Interviewer: A glutamate projects from a helix of dynein light chain Tctex-type 1, from Rhabditidae, and meets all three binding loops of a designed nanobody.

The target sequence is MALPEEEVQMIIKQVLDEVVGVNSEYTHKDSVQWNQKTVEGIAKKLVAAGKPYKYIVTSSFLQVSSGSGLNVSTISYWNKLTDTSYMYRWETKTMLAIVYVFAVAI

The starting binder is QVQLQESGGGLVQPGGSLRLSCAASGLTISRYTLSWYRQAPGKERELVATTLRSTGETQYADSVKGRFTISRDNAKNTVSLQMNSLKPEDTAVYYCNLFSLSDETEGDYWGQGTQVTVSS

This is the structural model for those sequences.
Amino acid sequence: MALPEEEVQMIIKQVLDEVVGVNSEYTHKDSVQWNQKTVEGIAKKLVAAGKPYKYIVTSSFLQVSSGSGLNVSTISYWNKLTDTSYMYRWETKTMLAIVYVFAVAI
Amino acid sequence: QVQLQESGGGLVQPGGSLRLSCAASGLTISRYTLSWYRQAPGKERELVATTLRSTGETQYADSVKGRFTISRDNAKNTVSLQMNSLKPEDTAVYYCNLFSLSDETEGDYWGQGTQVTVSS
């Protein structure tokens, strides 16, 4: 069985806090490194749970400005009884990060 | 050599309290996000409580929110879990976890665990 949503959201927040921190300001250069460390850190924590799942982890950082909008759509064709996805919205004064985790049973 | 030593487990009646402690040596806990996990017999390990390194913000699983309190003592190099209003469902082995992604302190360290038994 996949991890509970609350646990996955706690893990995502831990990793974002470790990699970025709430007081950091957006630069594109930093965001490249933040994104890579974020998806790697999340995957590492998820895999450590030792469950028979494959994980796809995505992270997108957006510099927040007046008039910005973001719409994200996903679709999965899979086993609804065993497979699930998680979404976490992380927001600061200057940045938005959208994280998706897809957990697919092996 | 890094070592994490949990203590404070034991047998307690429902409604009782216990305080778990995790003493660290070979590393400085102020550089880590600190968590408690638990694993009940026949169940998968679950995250119970976290205190974040950068902000000190605490997170709790819904099943323990309002009953458990995580705290750190950087001077003693320990993390604690105060467990109040204990229920039989809280019976598990409790593990402390130290986690960092910093280049200087990167690691994911685990203790050996301490047994908590809540018996009616």

What surrounds that glutamate?

Designer: It is the target's Glu18, numbering each chain sequentially rather than by an antibody scheme. Its helix also presents Met10, Gln14, Val15 and Asp17, while another helical stretch offers Lys37, Lys44 and Lys45. All structures and binding effects here are computed predictions, not laboratory measurements. Each step alters the best binder so far, the parent sequence.

Interviewer: Do serine 54 to histidine and leucine 101 to serine together make a better or a worse binder?

Designer: A far worse one, by prediction. In the parent, Ser54 hydrogen-bonds to target Asp17, and Leu101 rests against target Val15, Glu18 and Gly41. The variant cannot be placed reliably. Losing leucine's nonpolar bulk may matter, but the two effects cannot be separated.

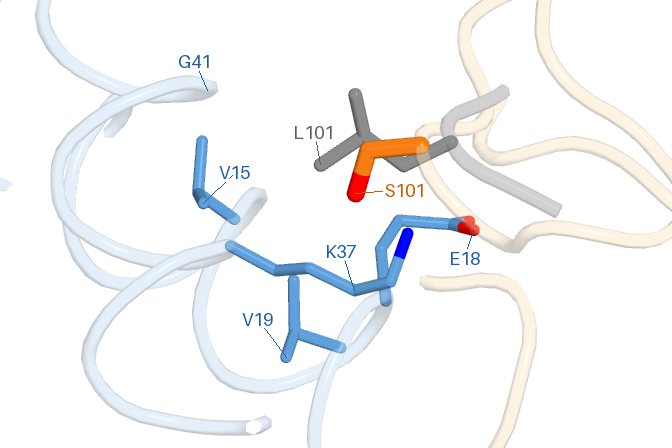
Leucine 101 to serine, old side chain gray and new orange, with target Val15, Glu18, Val19, Lys37 and Gly41 in blue. Each close-up shows one of several predicted models, with close polar atoms joined by dashes; some don't hold up in repeat predictions, and the text doesn't count them.

Interviewer: With serine 100 to alanine, would binding suffer?

Designer: No, predicted binding improves, and this becomes the parent sequence. Either residue only grazes target Glu18, so the benefit may be indirect. Binder Thr33 and Arg53 now lean on that glutamate, while Leu101 trades target Gly41 for Val19.

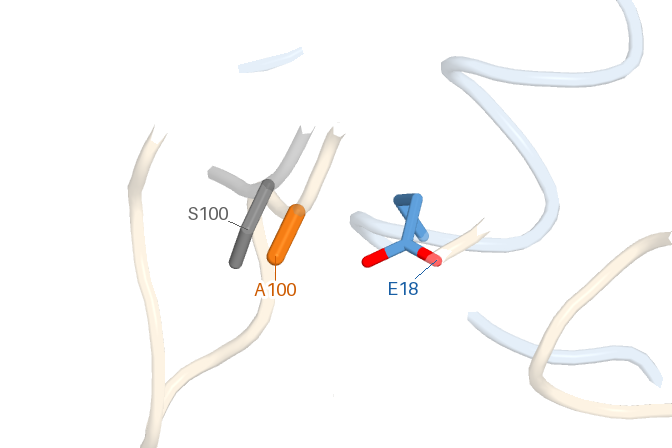
Serine 100 to alanine, beside target Glu18.

Interviewer: Is leucine 52 to aspartate with phenylalanine 99 to leucine worth pursuing?

Designer: No, modelled binding is far worse, with no dependable arrangement. The parent's Leu52 covers target Lys13, Gln14 and Asp17, and Phe99 covers Val15, Glu18 and Lys45. Repulsion from Asp17, loss of the aromatic ring, or both could be responsible.

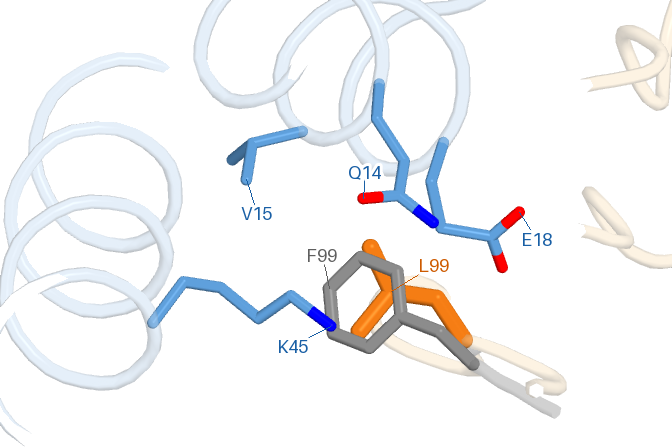
Phenylalanine 99 to leucine, with target Gln14, Val15, Glu18 and Lys45.

Interviewer: Does serine 35 to arginine help or hurt?

Designer: It hurts predicted binding severely. Ser35 scarcely reaches target Gln14, and a long, charged arginine may not fit there, though the variant's placement is too uncertain to tell.

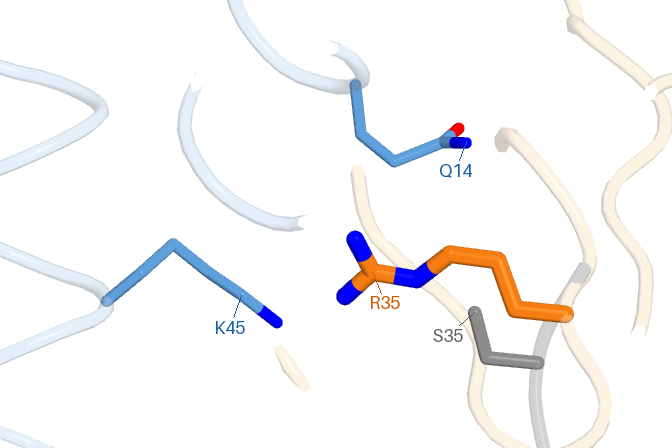
Serine 35 to arginine, with target Gln14 and Lys45.

Interviewer: Would asparagine 97 to tryptophan weaken binding?

Designer: Yes, greatly, in the prediction, and no convincing complex forms. Asn97 hydrogen-bonds to target Lys45. Tryptophan lacks that side chain's accepting oxygen and may also crowd the site.

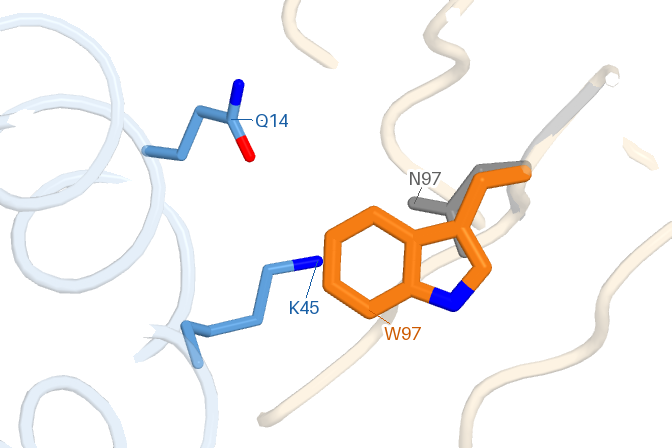
Asparagine 97 to tryptophan, overlaid on the parent's pose, with target Gln14 and Lys45.

Interviewer: Is arginine 53 to glutamate worth keeping?

Designer: No, it is expected to bind far worse, and its position is unresolved. Arg53 forms a salt bridge with target Glu18, so reversing the charge probably turns attraction into repulsion.

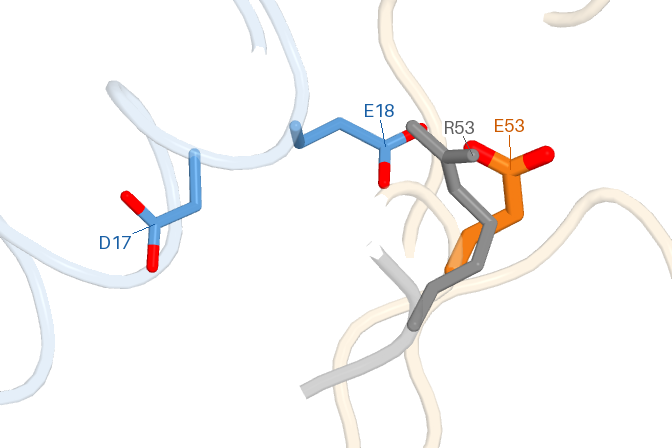
Arginine 53 to glutamate, with target Asp17 and Glu18.

Interviewer: Is the binder better or worse with serine 102 to aspartate?

Designer: Far worse, as computed, with no trustworthy fit. Ser102 has a backbone hydrogen bond with target Lys37. An acid near lysine might seem attractive, so this contact doesn't explain the result.

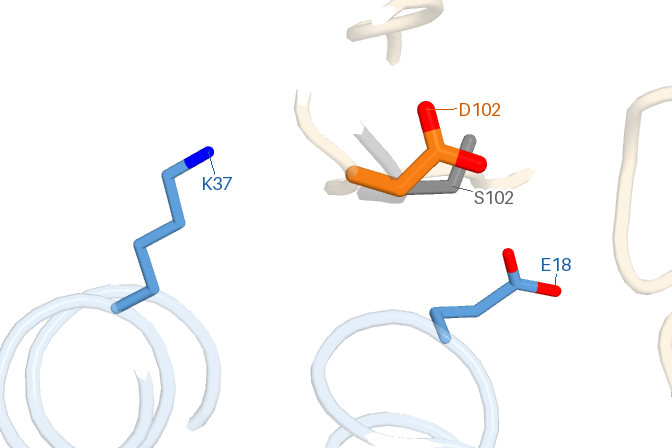
Serine 102 to aspartate, with target Glu18 and Lys37.

Interviewer: Would binding suffer from phenylalanine 99 to tyrosine plus aspartate 108 to valine?

Designer: Yes, predicted binding falls sharply, leaving the docking uncertain. Tyrosine adds a hydroxyl to the ring lying against target Val15, Glu18 and Lys45, and valine cannot keep Asp108's salt bridge to that lysine. Either could contribute.

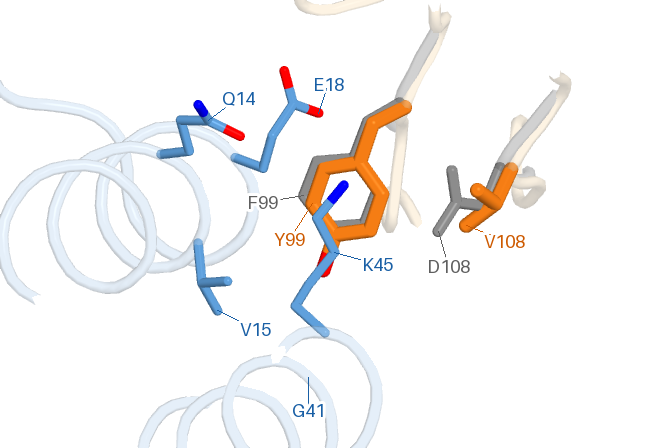
Phenylalanine 99 to tyrosine and aspartate 108 to valine, overlaid on the parent's pose, with target Val15, Glu18 and Lys45.

Interviewer: Is threonine 50 to alanine worth pursuing?

Designer: Yes, it is predicted to bind better and joins Ala100 in the parent sequence. Threonine presses against target Gln14 and hydrogen-bonds to it, whereas alanine hardly reaches it. Binder Ser54 also loses its hydrogen bond to target Asp17. These losses leave the gain unexplained.

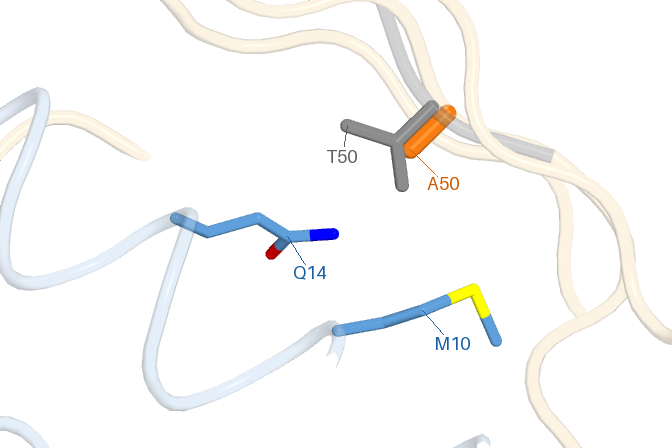
Threonine 50 to alanine, with target Met10 and Gln14.

Interviewer: Does serine 54 to leucine make a stronger or a weaker binder?

Designer: Neither; modelled binding is comparable, so the parent stays. Serine now only brushes target Asp17. Leucine skims Asp17, Gly21 and Val22, apparently too lightly to help.

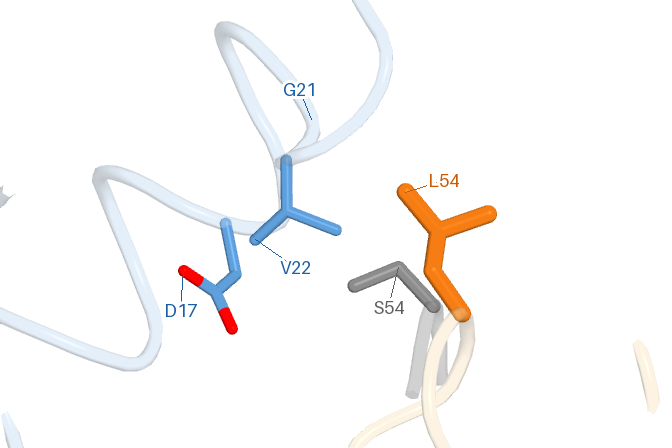
Serine 54 to leucine, with target Asp17, Gly21 and Val22.

Interviewer: Would glutamine 59 to asparagine cost any binding?

Designer: Yes, a great deal, by prediction. Gln59 hydrogen-bonds to target Gln14 and the backbone of Met10. Asparagine still touches Met10 but makes neither bond, probably because it is one carbon shorter. A new bond from binder Ser35 to Gln14 doesn't compensate.

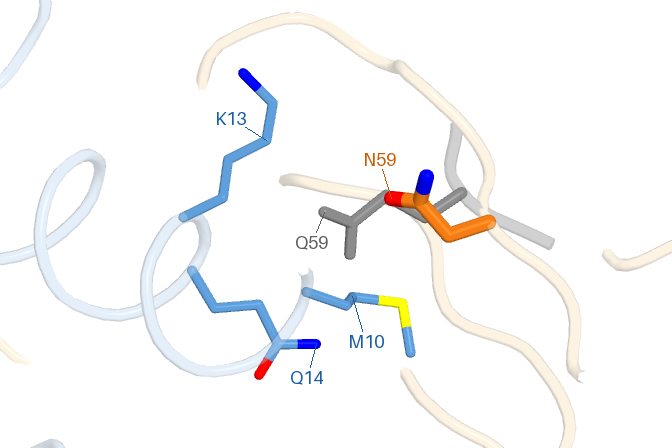
Glutamine 59 to asparagine, with target Met10, Lys13 and Gln14.

Interviewer: Is a step combining serine 54 to arginine and alanine 100 to serine worth taking?

Designer: Yes, computed binding improves, and both replacements enter the parent sequence. Unlike serine, Arg54 lies against target Asp17 and Gly21 and hydrogen-bonds to the backbones of Asp17 and Glu18. Binder Arg53 and Thr55 also gain bonds to Asp17, while position 100 still just grazes Glu18. Arginine plausibly suits the exposed carbonyls near this helix's end, but its contribution isn't isolated.

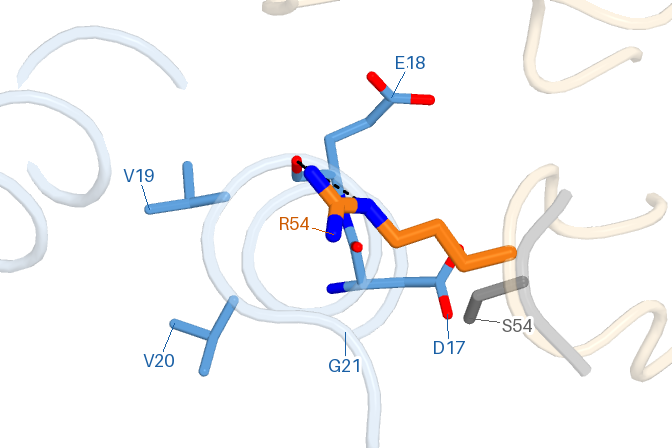
Serine 54 to arginine, with target Asp17 through Gly21.

Interviewer: Does asparagine 97 to tyrosine leave a better or a worse binder?

Designer: A worse one, as modelled. The hydrogen bond to target Lys45 disappears, as do the salt bridges from binder Asp108 to Lys45 and binder Glu106 to target Lys44. As with tryptophan, a large ring seems a poor substitute for the compact amide.

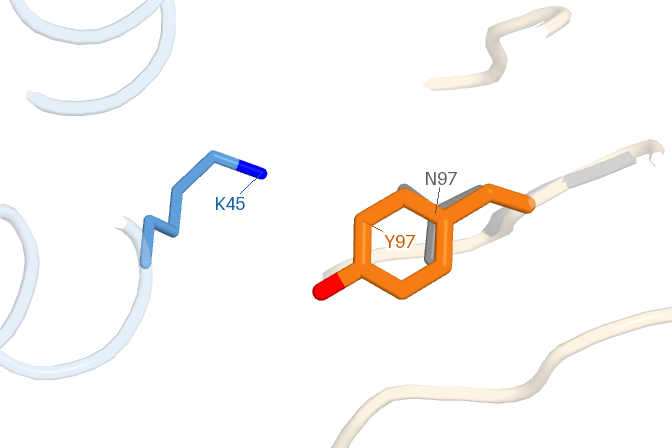
Asparagine 97 to tyrosine, beside target Lys45.

Interviewer: Would leucine 52 to histidine with serine 102 to glycine harm binding?

Designer: Yes, the predicted loss is large. Histidine keeps leucine's contacts with target Gln14 and Asp17 and adds Lys13, while position 102 stays marginal to target Glu18. However, binder Gln59 loses its hydrogen bonds to Met10 and Gln14. That may be the cost, though neither replacement can be singled out.

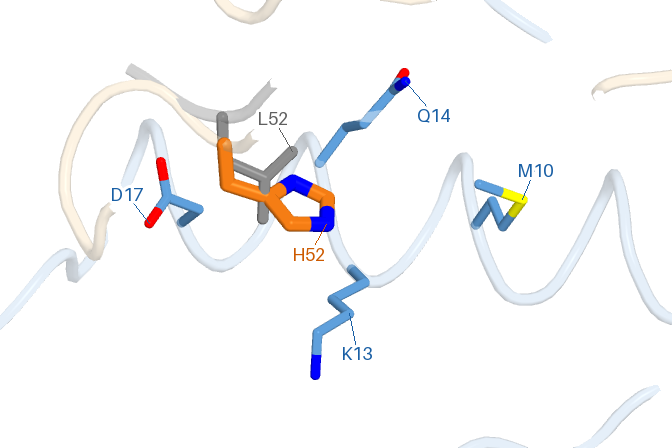
Leucine 52 to histidine, with target Met10, Lys13, Gln14 and Asp17.

Interviewer: Does leucine 52 to serine merit keeping?

Designer: No, expected binding is far worse. Serine touches target Asp17 but no longer covers Gln14. Backbone hydrogen bonds also vanish from binder Arg53 and Arg54 to Asp17, and from Leu47 to target Glu7. Leucine's nonpolar bulk may help seat the whole loop.

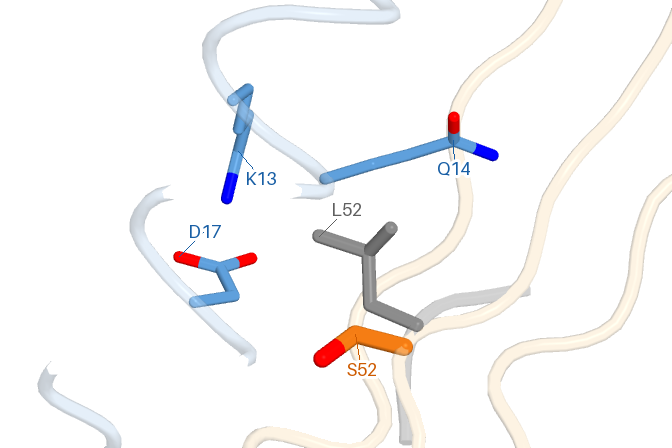
Leucine 52 to serine, with target Lys13, Gln14 and Asp17.

Interviewer: Is aspartate 108 to asparagine a gain or a loss?

Designer: A loss in predicted binding. The salt bridge to target Lys45 gives way to a faint touch on Ala48, and binder Asn97 loses its bond to that lysine. Since the shape is similar, charge probably matters.

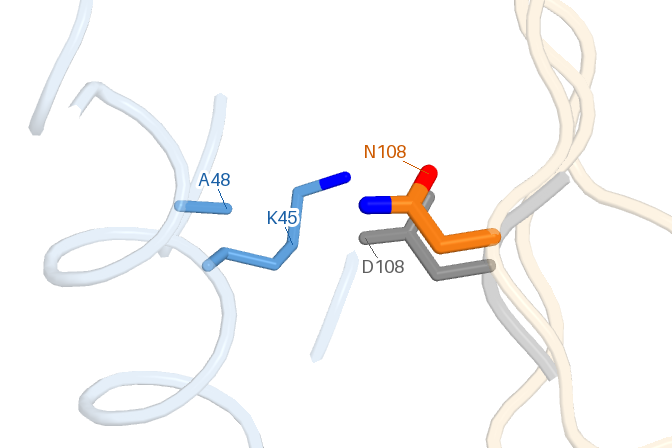
Aspartate 108 to asparagine, with target Lys45 and Ala48.

Interviewer: Would binding suffer with aspartate 108 to phenylalanine?

Designer: Yes, it is computed to weaken. The ring settles against target Ala48, but the salt bridge and Asn97's bond to target Lys45 are again lost. Nonpolar contact apparently cannot replace them.

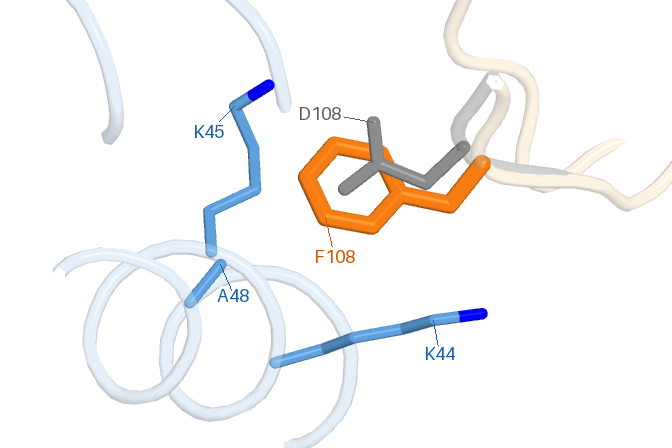
Aspartate 108 to phenylalanine, with target Lys44, Lys45 and Ala48.

Interviewer: Which design comes out best overall?

Designer: The one carrying threonine 50 to alanine and serine 54 to arginine, with position 100 back to serine. It is predicted to bind far better than the start, through a confidently modelled interface.

Its sequence is QVQLQESGGGLVQPGGSLRLSCAASGLTISRYTLSWYRQAPGKERELVAATLRRTGETQYADSVKGRFTISRDNAKNTVSLQMNSLKPEDTAVYYCNLFSLSDETEGDYWGQGTQVTVSS

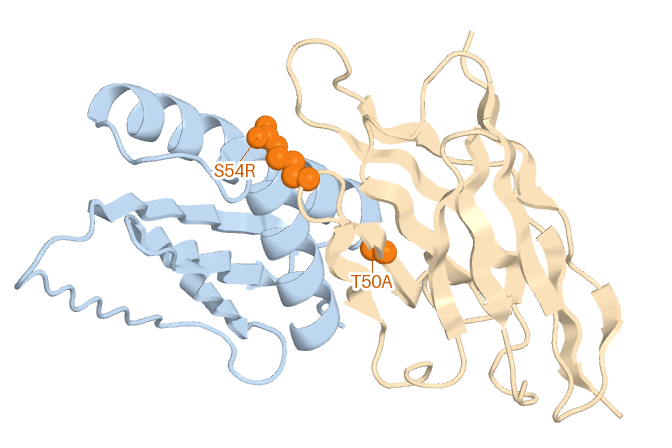
The final complex, target pale blue and binder pale orange, with side chains that differ from the start as orange spheres.

Interviewer: What does this target want from a binder?

Designer: The predictions favor positive charge near the target's Asp17 and Glu18, supplied by binder Arg53 and Arg54. They favor acids opposite its lysines: binder Asp103 at Lys37, Glu106 at Lys44 and Asp108 at Lys45, supported by the small amide of Asn97. Between these regions, binder Leu52, Phe99 and Leu101 provide nonpolar packing, Gln59 reaches target Met10 and Gln14, and alanine is preferred to threonine at 50.

In the binder, the predictions argue against arginine at 35, large rings at 97, shortening 52 or 59, acids at 53 or 102, and removing the charge at 108.